# Mutating a minibinder against a winged helix DNA-binding protein

Our target was a winged helix DNA-binding protein from Novosphingobium.

Target sequence: MRSAPPRRDSVGRRAGLTIVGAPSAPAVPAFAAPAAPALDEATIARHTVAAREFYAARRRRHKHLPADLFGEPTWDILLDLYVAGRENRRVPTTSACIGAHVPPTTALRWLRILEARGLVEREDDGRDGRRTFVHLSPAGLAAMDATLALMCQRMEDIADKILTPTAED

Starting binder: SDEDEEEFASAIARLVEGGDQEALDEIVRVLRRIAKKSPEEAIEFLYLFMDGIMDHGVDIEVQ

Folding the sequences together gives this model.
């Protein structure tokens, strides 16, 4: 069975979306985030809903496809910490690792990378230091808000285009 | 439905692995079919789509 793809793009009738580039190496969500101005509560709520829904969508995808095809534990960690921070919940380091859905040593390595990059901060519980907690740094929070704003806007643009009835349906 | 979700996830996998425009067109057709029945469900599927393309760096353009 041959599987050579057609040479020309399969343009026919476009469905309102076009691929502008070939898939590339996985990207950590692109962000250029310097500290952003304080956001109003409505925007924070919108971003928190989006973060929760993106986290859920990643779990839903794994029902059908092997997780190792799509895994990016840093994004899962960042989404989980974003929601927790916006809901004023402290997250033990062990809970953040569970939320990454990879082996704990792998999750801890990614947490250390995120901390070294200034996106995540650790704190101890103030007693004997046996338990630690983790949260987004101010820079990490700003980066997540900037990323979620772009993602929310892109989703609105796509929804407006493809969920509005057309004669070509 | 579980069938729609499986079809949709499979199309996303093909898109992110090979950049297949036909897979993208299928994703849009499924989203539109779902939206006719349940706009709320279509938004849920849109989150699944966005997660897939962002996770693998697929760039798309709204026409």
């Amino acid at each position: 069975m041959r599987s050579a793809p057609p040479r020309r793009d399969s343009v026919g009738r476009r469905a309102g979306l076009t691929i502008v580039g070939a898939p590339s190496a996985p990207a950590v969500p692109a962000f250029a985030a310097p500290a952003a101005p304080a956001l109003d509560e409505a925007t924070i709520a919108r971003h928190t809903v989006a973060a929760r829904e993106f986290y859920a969508a990643r779990r839903r995808r794994h029902k059908h496809l092997p997780a190792d095809l799509f895994g990016e534990p840093t994004w899962d960690i960042l989404l989980d910490l974003y929601v927790a921070g916006r809901e004023n919940r402290r997250v033990p380091t062990t809970s953040a690792c569970i939320g990454a859905h990879v082996p704990p040593t792998t999750a801890l390595r990614w947490l250390r990378i995120l901390e070294a990059r200034g996106l995540v901060e650790r704190e101890d519980d103030g007693r004997d230091g046996r338990r630690t907690f983790v949260h987004l740094s101010p820079a990490g929070l700003a980066a997540m808000d900037a990323t979620l704003a772009l993602m929310c806007q892109r989703m609105e643009d796509i929804a407006d285009k493809i969920l509005t009835p057309t004669a070509e349906d | 439905s579980d069938e729609d979700e499986e079809e949709f996830a499979s199309a996303i996998a093909r898109l992110v692995e090979g950049g297949d425009q036909e897979a993208l067109d299928e994703i849009v057709r499924v989203l539109r079919r779902i939206a006719k029945k349940s706009p709320e469900e279509a938004i849920e599927f849109l989150y699944l789509f966005m997660d897939g393309i962002m996770d693998h760096g697929v760039d798309i353009e709204v026409q």

Every structure here, and the effect of every mutation, was inferred from computer predictions rather than measured.

## Step 1: E61G

Once E61G was introduced, we had a weaker predicted binder. Glu61, in the binder's C-terminal strand, had paired its backbone with target Thr18 and rested against Val20. With glycine there, the binder could not be placed reliably. Glycine is flexible and forms strands poorly, so it may have undermined that pairing.

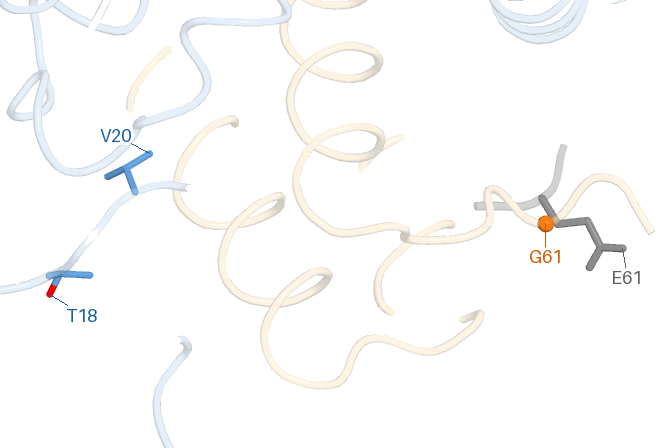
E61G beside target Thr18 and Val20, with the old side chain gray, the new one orange and target residues blue. The close-ups each come from a single predicted structure, whose polar contacts are dashed; the text counts only contacts that most of the models share.

## Step 2: L31F

We changed Leu31 to phenylalanine, and the predicted hold loosened. In the binder's second helix, the leucine had leaned on target Ile162. The ring reached Leu163 as well, but elsewhere binder Ile60 lost touch with target Ile19. Perhaps the extra bulk disturbed the fit.

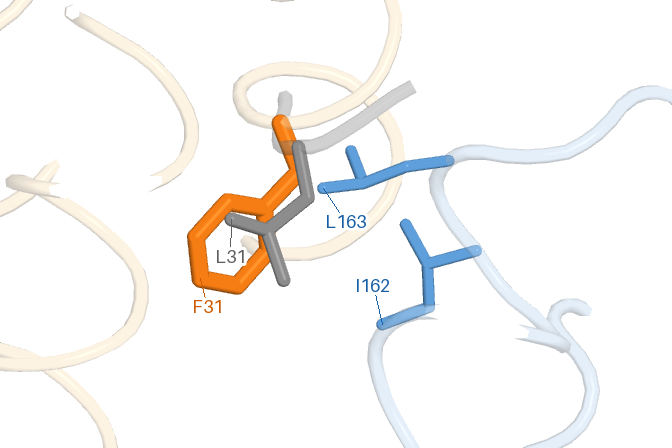
L31F with target Ile162 and Leu163.

## Step 3: G52S

As for G52S, it was predicted to bind more tightly than the baseline, our best design so far. Gly52, in the binder's third helix, had only grazed target Arg61, whereas serine hydrogen-bonded to it. That bond may have helped, as may removing a flexible glycine from a helix. We carried G52S forward.

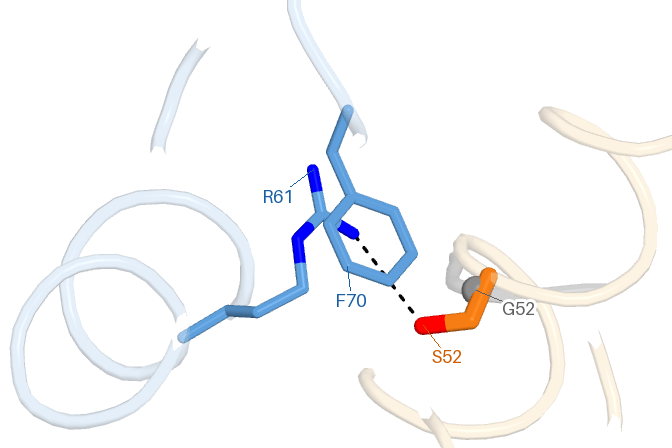
G52S with target Arg61 and Phe70.

## Step 4: Q21L

The binder bearing Q21L underperformed the baseline in the prediction. From the second helix, Gln21 had hydrogen-bonded to the backbone of target Leu17 and Ile19. Leucine's side chain cannot do that, and it merely brushed Val11 and Ile19. Binder Val28 and Phe49 also lost Leu17, suggesting that the glutamine had held this target strand in place.

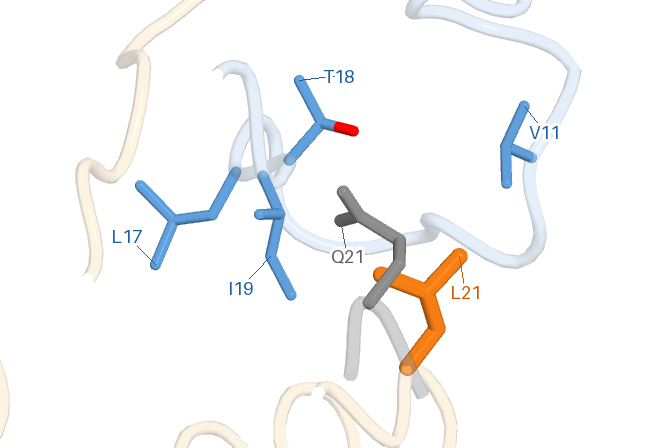
Q21L with target Val11, Leu17, Thr18 and Ile19.

## Step 5: E61Q

With E61Q in place, predicted binding was neither tighter nor weaker. Glutamine kept the backbone pairing with target Thr18 and the contact with Val20. Set beside the glycine result, this suggested that the position needed a strand-compatible residue more than a negative charge. We kept glutamate.

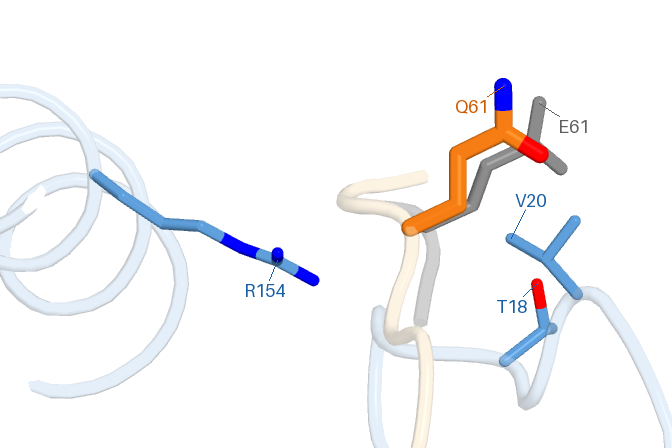
E61Q with target Thr18, Val20 and Arg154.

## Step 6: V16Y

Changing Val16 to tyrosine made the modelled grip looser. Both side chains, from the binder's first helix, lay against target Phe70, so the larger ring found no new partner. Binder Ile60 meanwhile lost target Ile19. Crowding was possible, but the contacts gave no clear explanation.

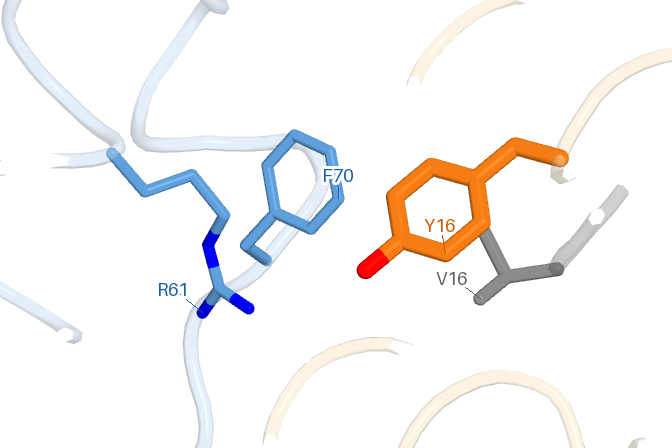
V16Y with target Arg61 and Phe70.

## Step 7: E44F

Turning to E44F, we saw looser predicted binding. In this baseline, Glu44 on the third helix formed a salt bridge with target Arg60. Phenylalanine instead lay across Ala56, Ala57 and Arg60, and binder Glu41 took over the bridge. An aromatic ring may have suited this charged patch poorly, despite its wider contact.

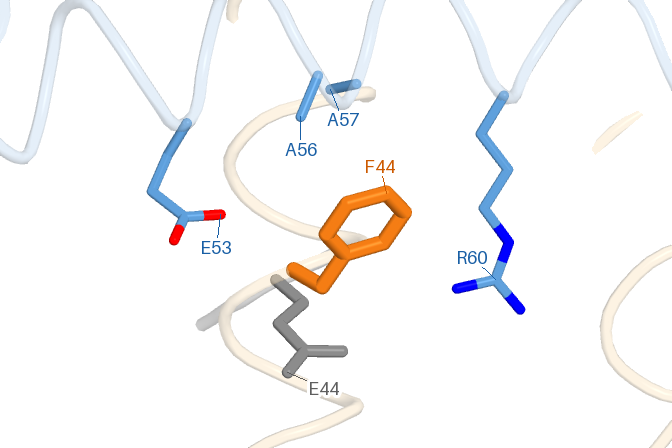
E44F with target Glu53, Ala56, Ala57 and Arg60.

## Step 8: D20S

The binder carrying D20S was predicted to perform like the baseline. In the loop between its first two helices, aspartate and serine alike only skimmed target Ile19, so there was apparently little to gain or lose. Asp20 stayed.

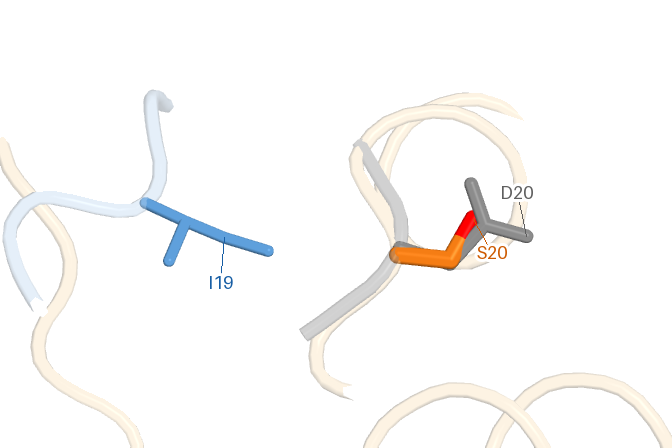
D20S with target Ile19.

## Step 9: A9P

Once A9P went in, the binder was expected to be weaker. Ala9, in the first helix, had touched target His64. Proline touched Leu65 too, but binder Glu5 lost both its salt bridge to Lys63 and its contact with His64. Proline cannot donate a backbone hydrogen bond, and it probably distorted the helix.

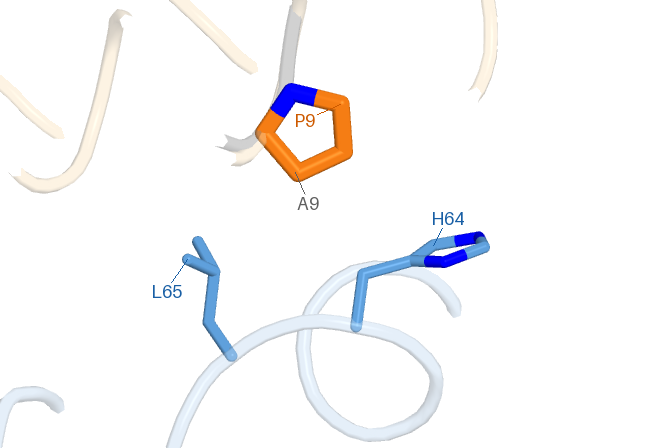
A9P with target His64 and Leu65, the old binder laid onto the new pose.

## Step 10: D59I

We changed Asp59 to isoleucine, and the computed hold was neither tighter nor looser. In the loop before the binder's strand, the aspartate had rested on target Val20 and paired with its backbone. Isoleucine extended both interactions to Gly21. The shared backbone pairing seemed to matter more than the side chain, and we retained Asp59.

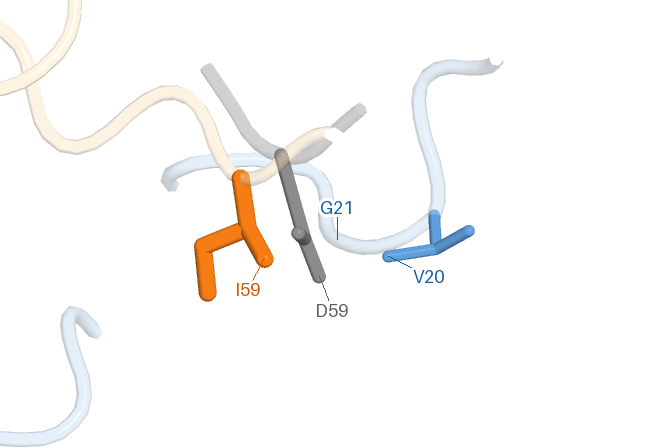
D59I with target Val20 and Gly21.

## Step 11: D55E

As for D55E, it was predicted to bind just like the baseline. Here Asp55, in the third helix, sat against the like charge of target Glu72. The longer glutamate formed salt bridges with Arg58 and Arg61, touched Phe70 and Glu72, and hydrogen-bonded to the Gly71 backbone. Binder Ser52, however, lost its bond to Arg61, which may have offset those gains. The baseline stood.

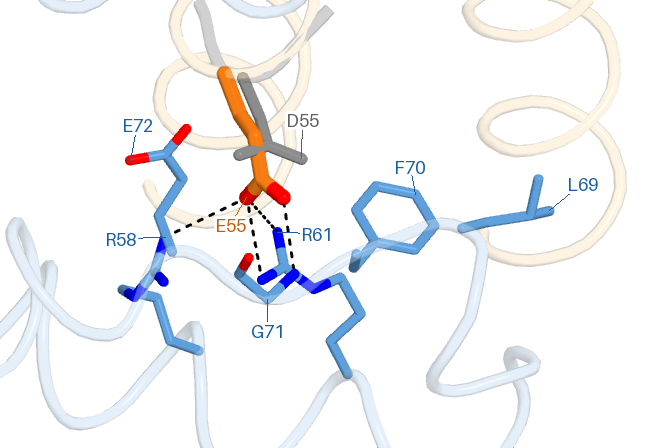
D55E with target Arg58, Arg61, Leu69, Phe70, Gly71 and Glu72.

## Step 12: G19R+M54H+D55E

The binder bearing G19R+M54H+D55E outperformed the baseline in the prediction. Gly19, in the loop after the first helix, had hardly met target Ile19, while arginine reached Pro23. In the third helix, Met54 had touched target Met151, and histidine added Trp75. Glu55 repeated its contacts from the previous step, and Ser52 again lost its bond to Arg61.

Because D55E alone had made no difference, the gain probably involved one or both of its companions, but we could not separate their contributions. All three entered the baseline.

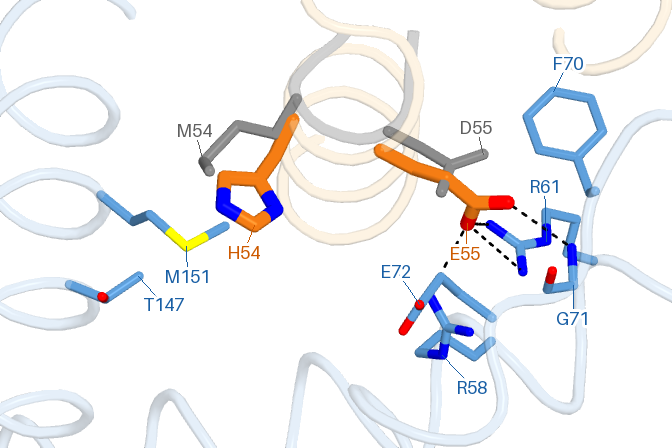
D55E and M54H with target Arg58, Arg61, Phe70, Gly71, Glu72, Thr147 and Met151.

## Step 13: L15W+R19V+V62H

Once L15W+R19V+V62H was introduced, the binder became far weaker in the prediction. Leu15, in the first helix, had contacted target Ile19, and the loop's Arg19 had contacted Pro23. Val62, in the strand, had nestled among target Leu17, Asp157, Ile158 and Lys161.

No dependable binding arrangement emerged for the variant. Tryptophan may have been too large, valine too short, or histidine too polar beside Leu17 and Ile158, but none could be singled out. We dropped the set.

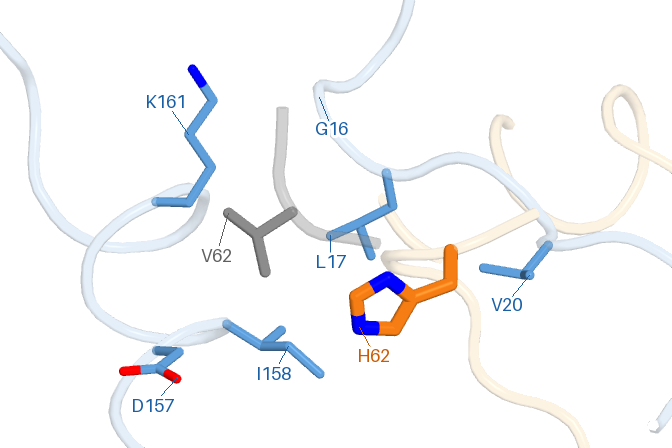
V62H with target Gly16, Leu17, Val20, Asp157, Ile158 and Lys161, the variant laid onto the earlier design's pose.

## Step 14: V28F

Changing Val28 to phenylalanine tightened the predicted hold. From the second helix, valine had touched target Ala15, Leu17 and Ile162. The ring kept these and added Gly16 and Lys161, plausibly filling space between the target's strand and its last helix. Binder Leu46 and Phe49 also gained contact with target Ile158, and Arg32 traded a hydrogen bond to the Ile162 backbone for a salt bridge with Asp169. We carried V28F forward.

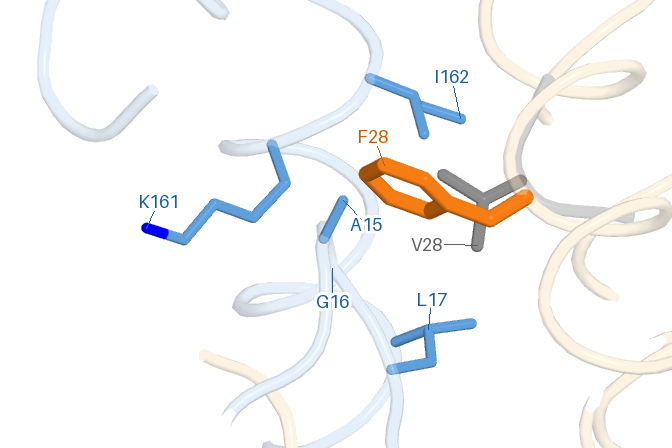
V28F with target Ala15, Gly16, Leu17, Lys161 and Ile162.

## Step 15: H56F

Turning to H56F, we found predicted binding much like the baseline's. His56, in the third helix, had hydrogen-bonded to the backbone of target Leu69 and leaned on Phe70. Phenylalanine gave up the bond but lay against both residues, so nonpolar contact may have compensated. We kept histidine.

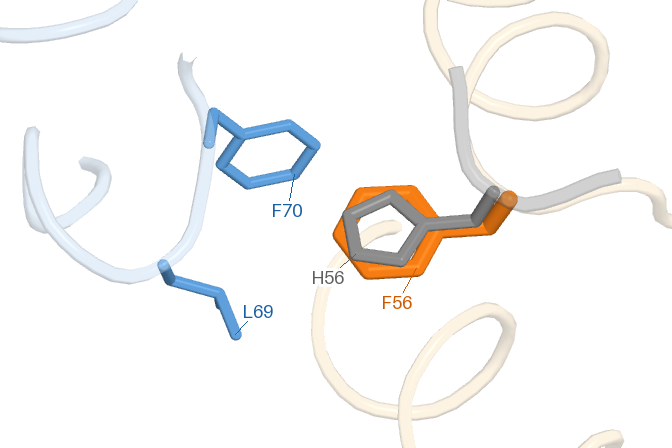
H56F with target Leu69 and Phe70.

## Step 16: L24A

The binder carrying L24A matched the baseline in the model. Leu24, in the second helix, had covered target Leu17, Thr18 and Ile19, whereas alanine reached only Ile19. Binder Ile60 gained contact with Ile19, which perhaps cushioned the loss. Leu24 remained, although its bulk appeared dispensable here.

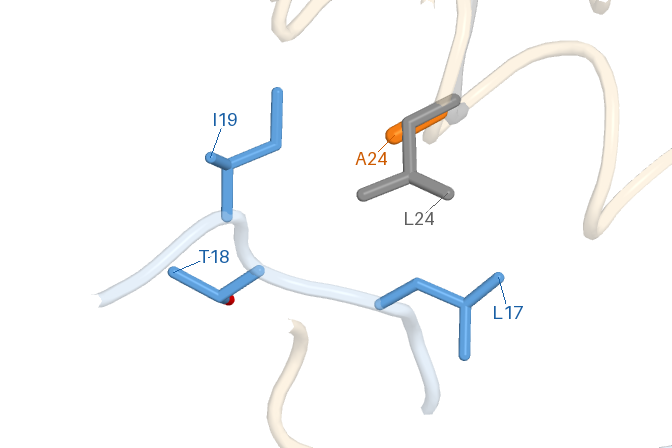
L24A with target Leu17, Thr18 and Ile19.

## Step 17: E44R

With E44R in place, the binder was predicted to be neither tighter nor weaker. In this baseline, Glu44 on the third helix no longer had a consistent target partner, and arginine only brushed target Arg60. Reversing the charge probably cost little because there was no salt bridge left to break. We kept glutamate.

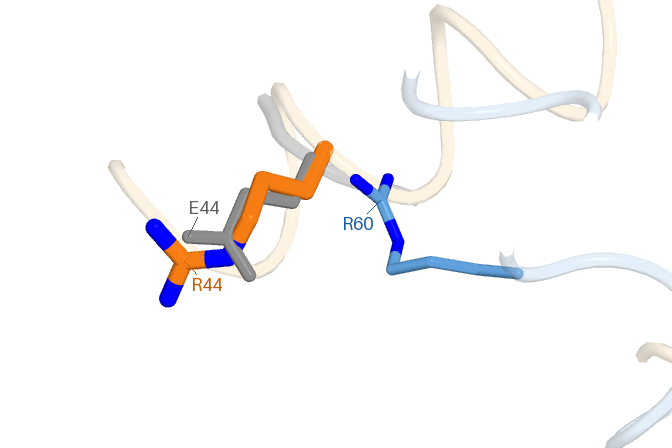
E44R with target Arg60.

## What this target wanted

The best design combined G19R+V28F+G52S+M54H+D55E. It was predicted to bind far better than the starting binder, with a confidently modelled interface.

Final binder: SDEDEEEFASAIARLVEGRDQEALDEIFRVLRRIAKKSPEEAIEFLYLFMDSIHEHGVDIEVQ

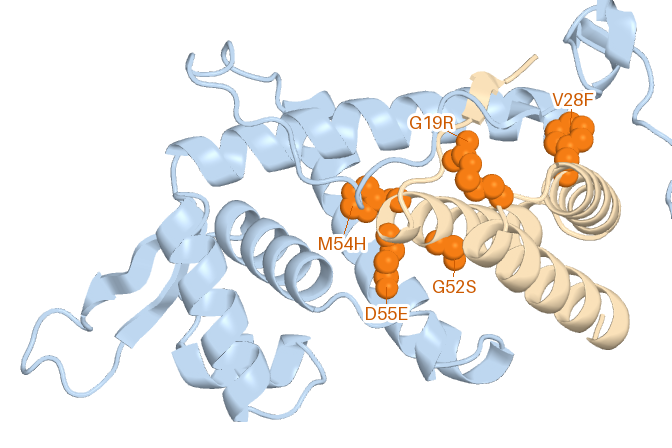
The final complex, with the target pale blue, the binder pale orange and side chains that differ from the start as orange spheres.

The predictions favored securing the target's strand. Binder residues 59 and 61 paired with its backbone, and the polar Gln21 side chain bonded to it. Position 61 accepted glutamate or glutamine, but not glycine.

They also favored well-fitted hydrophobic side chains around target Leu17, Ile158 and Ile162: phenylalanine at binder position 28, leucine at 31 and, judging from its contacts, valine at 62. Binder Leu46, Tyr47, Phe49 and Met50 continued this surface toward target Phe54 and Met155, though we never varied them.

Near target Arg58 and Arg61, the preferred design presented the acidic Asp51 and Glu55, with serine rather than glycine at 52. Glu55, His54 and Arg19 were supported only as a group. Binder positions 20, 24, 56 and 59 tolerated the substitutions we tried.

The predictions disfavored proline at binder position 9, leucine at 21, aromatic rings at 16, 31 and 44, and the combination L15W+R19V+V62H. Added bulk paid off on its own only at position 28, where the target appeared to have room for it.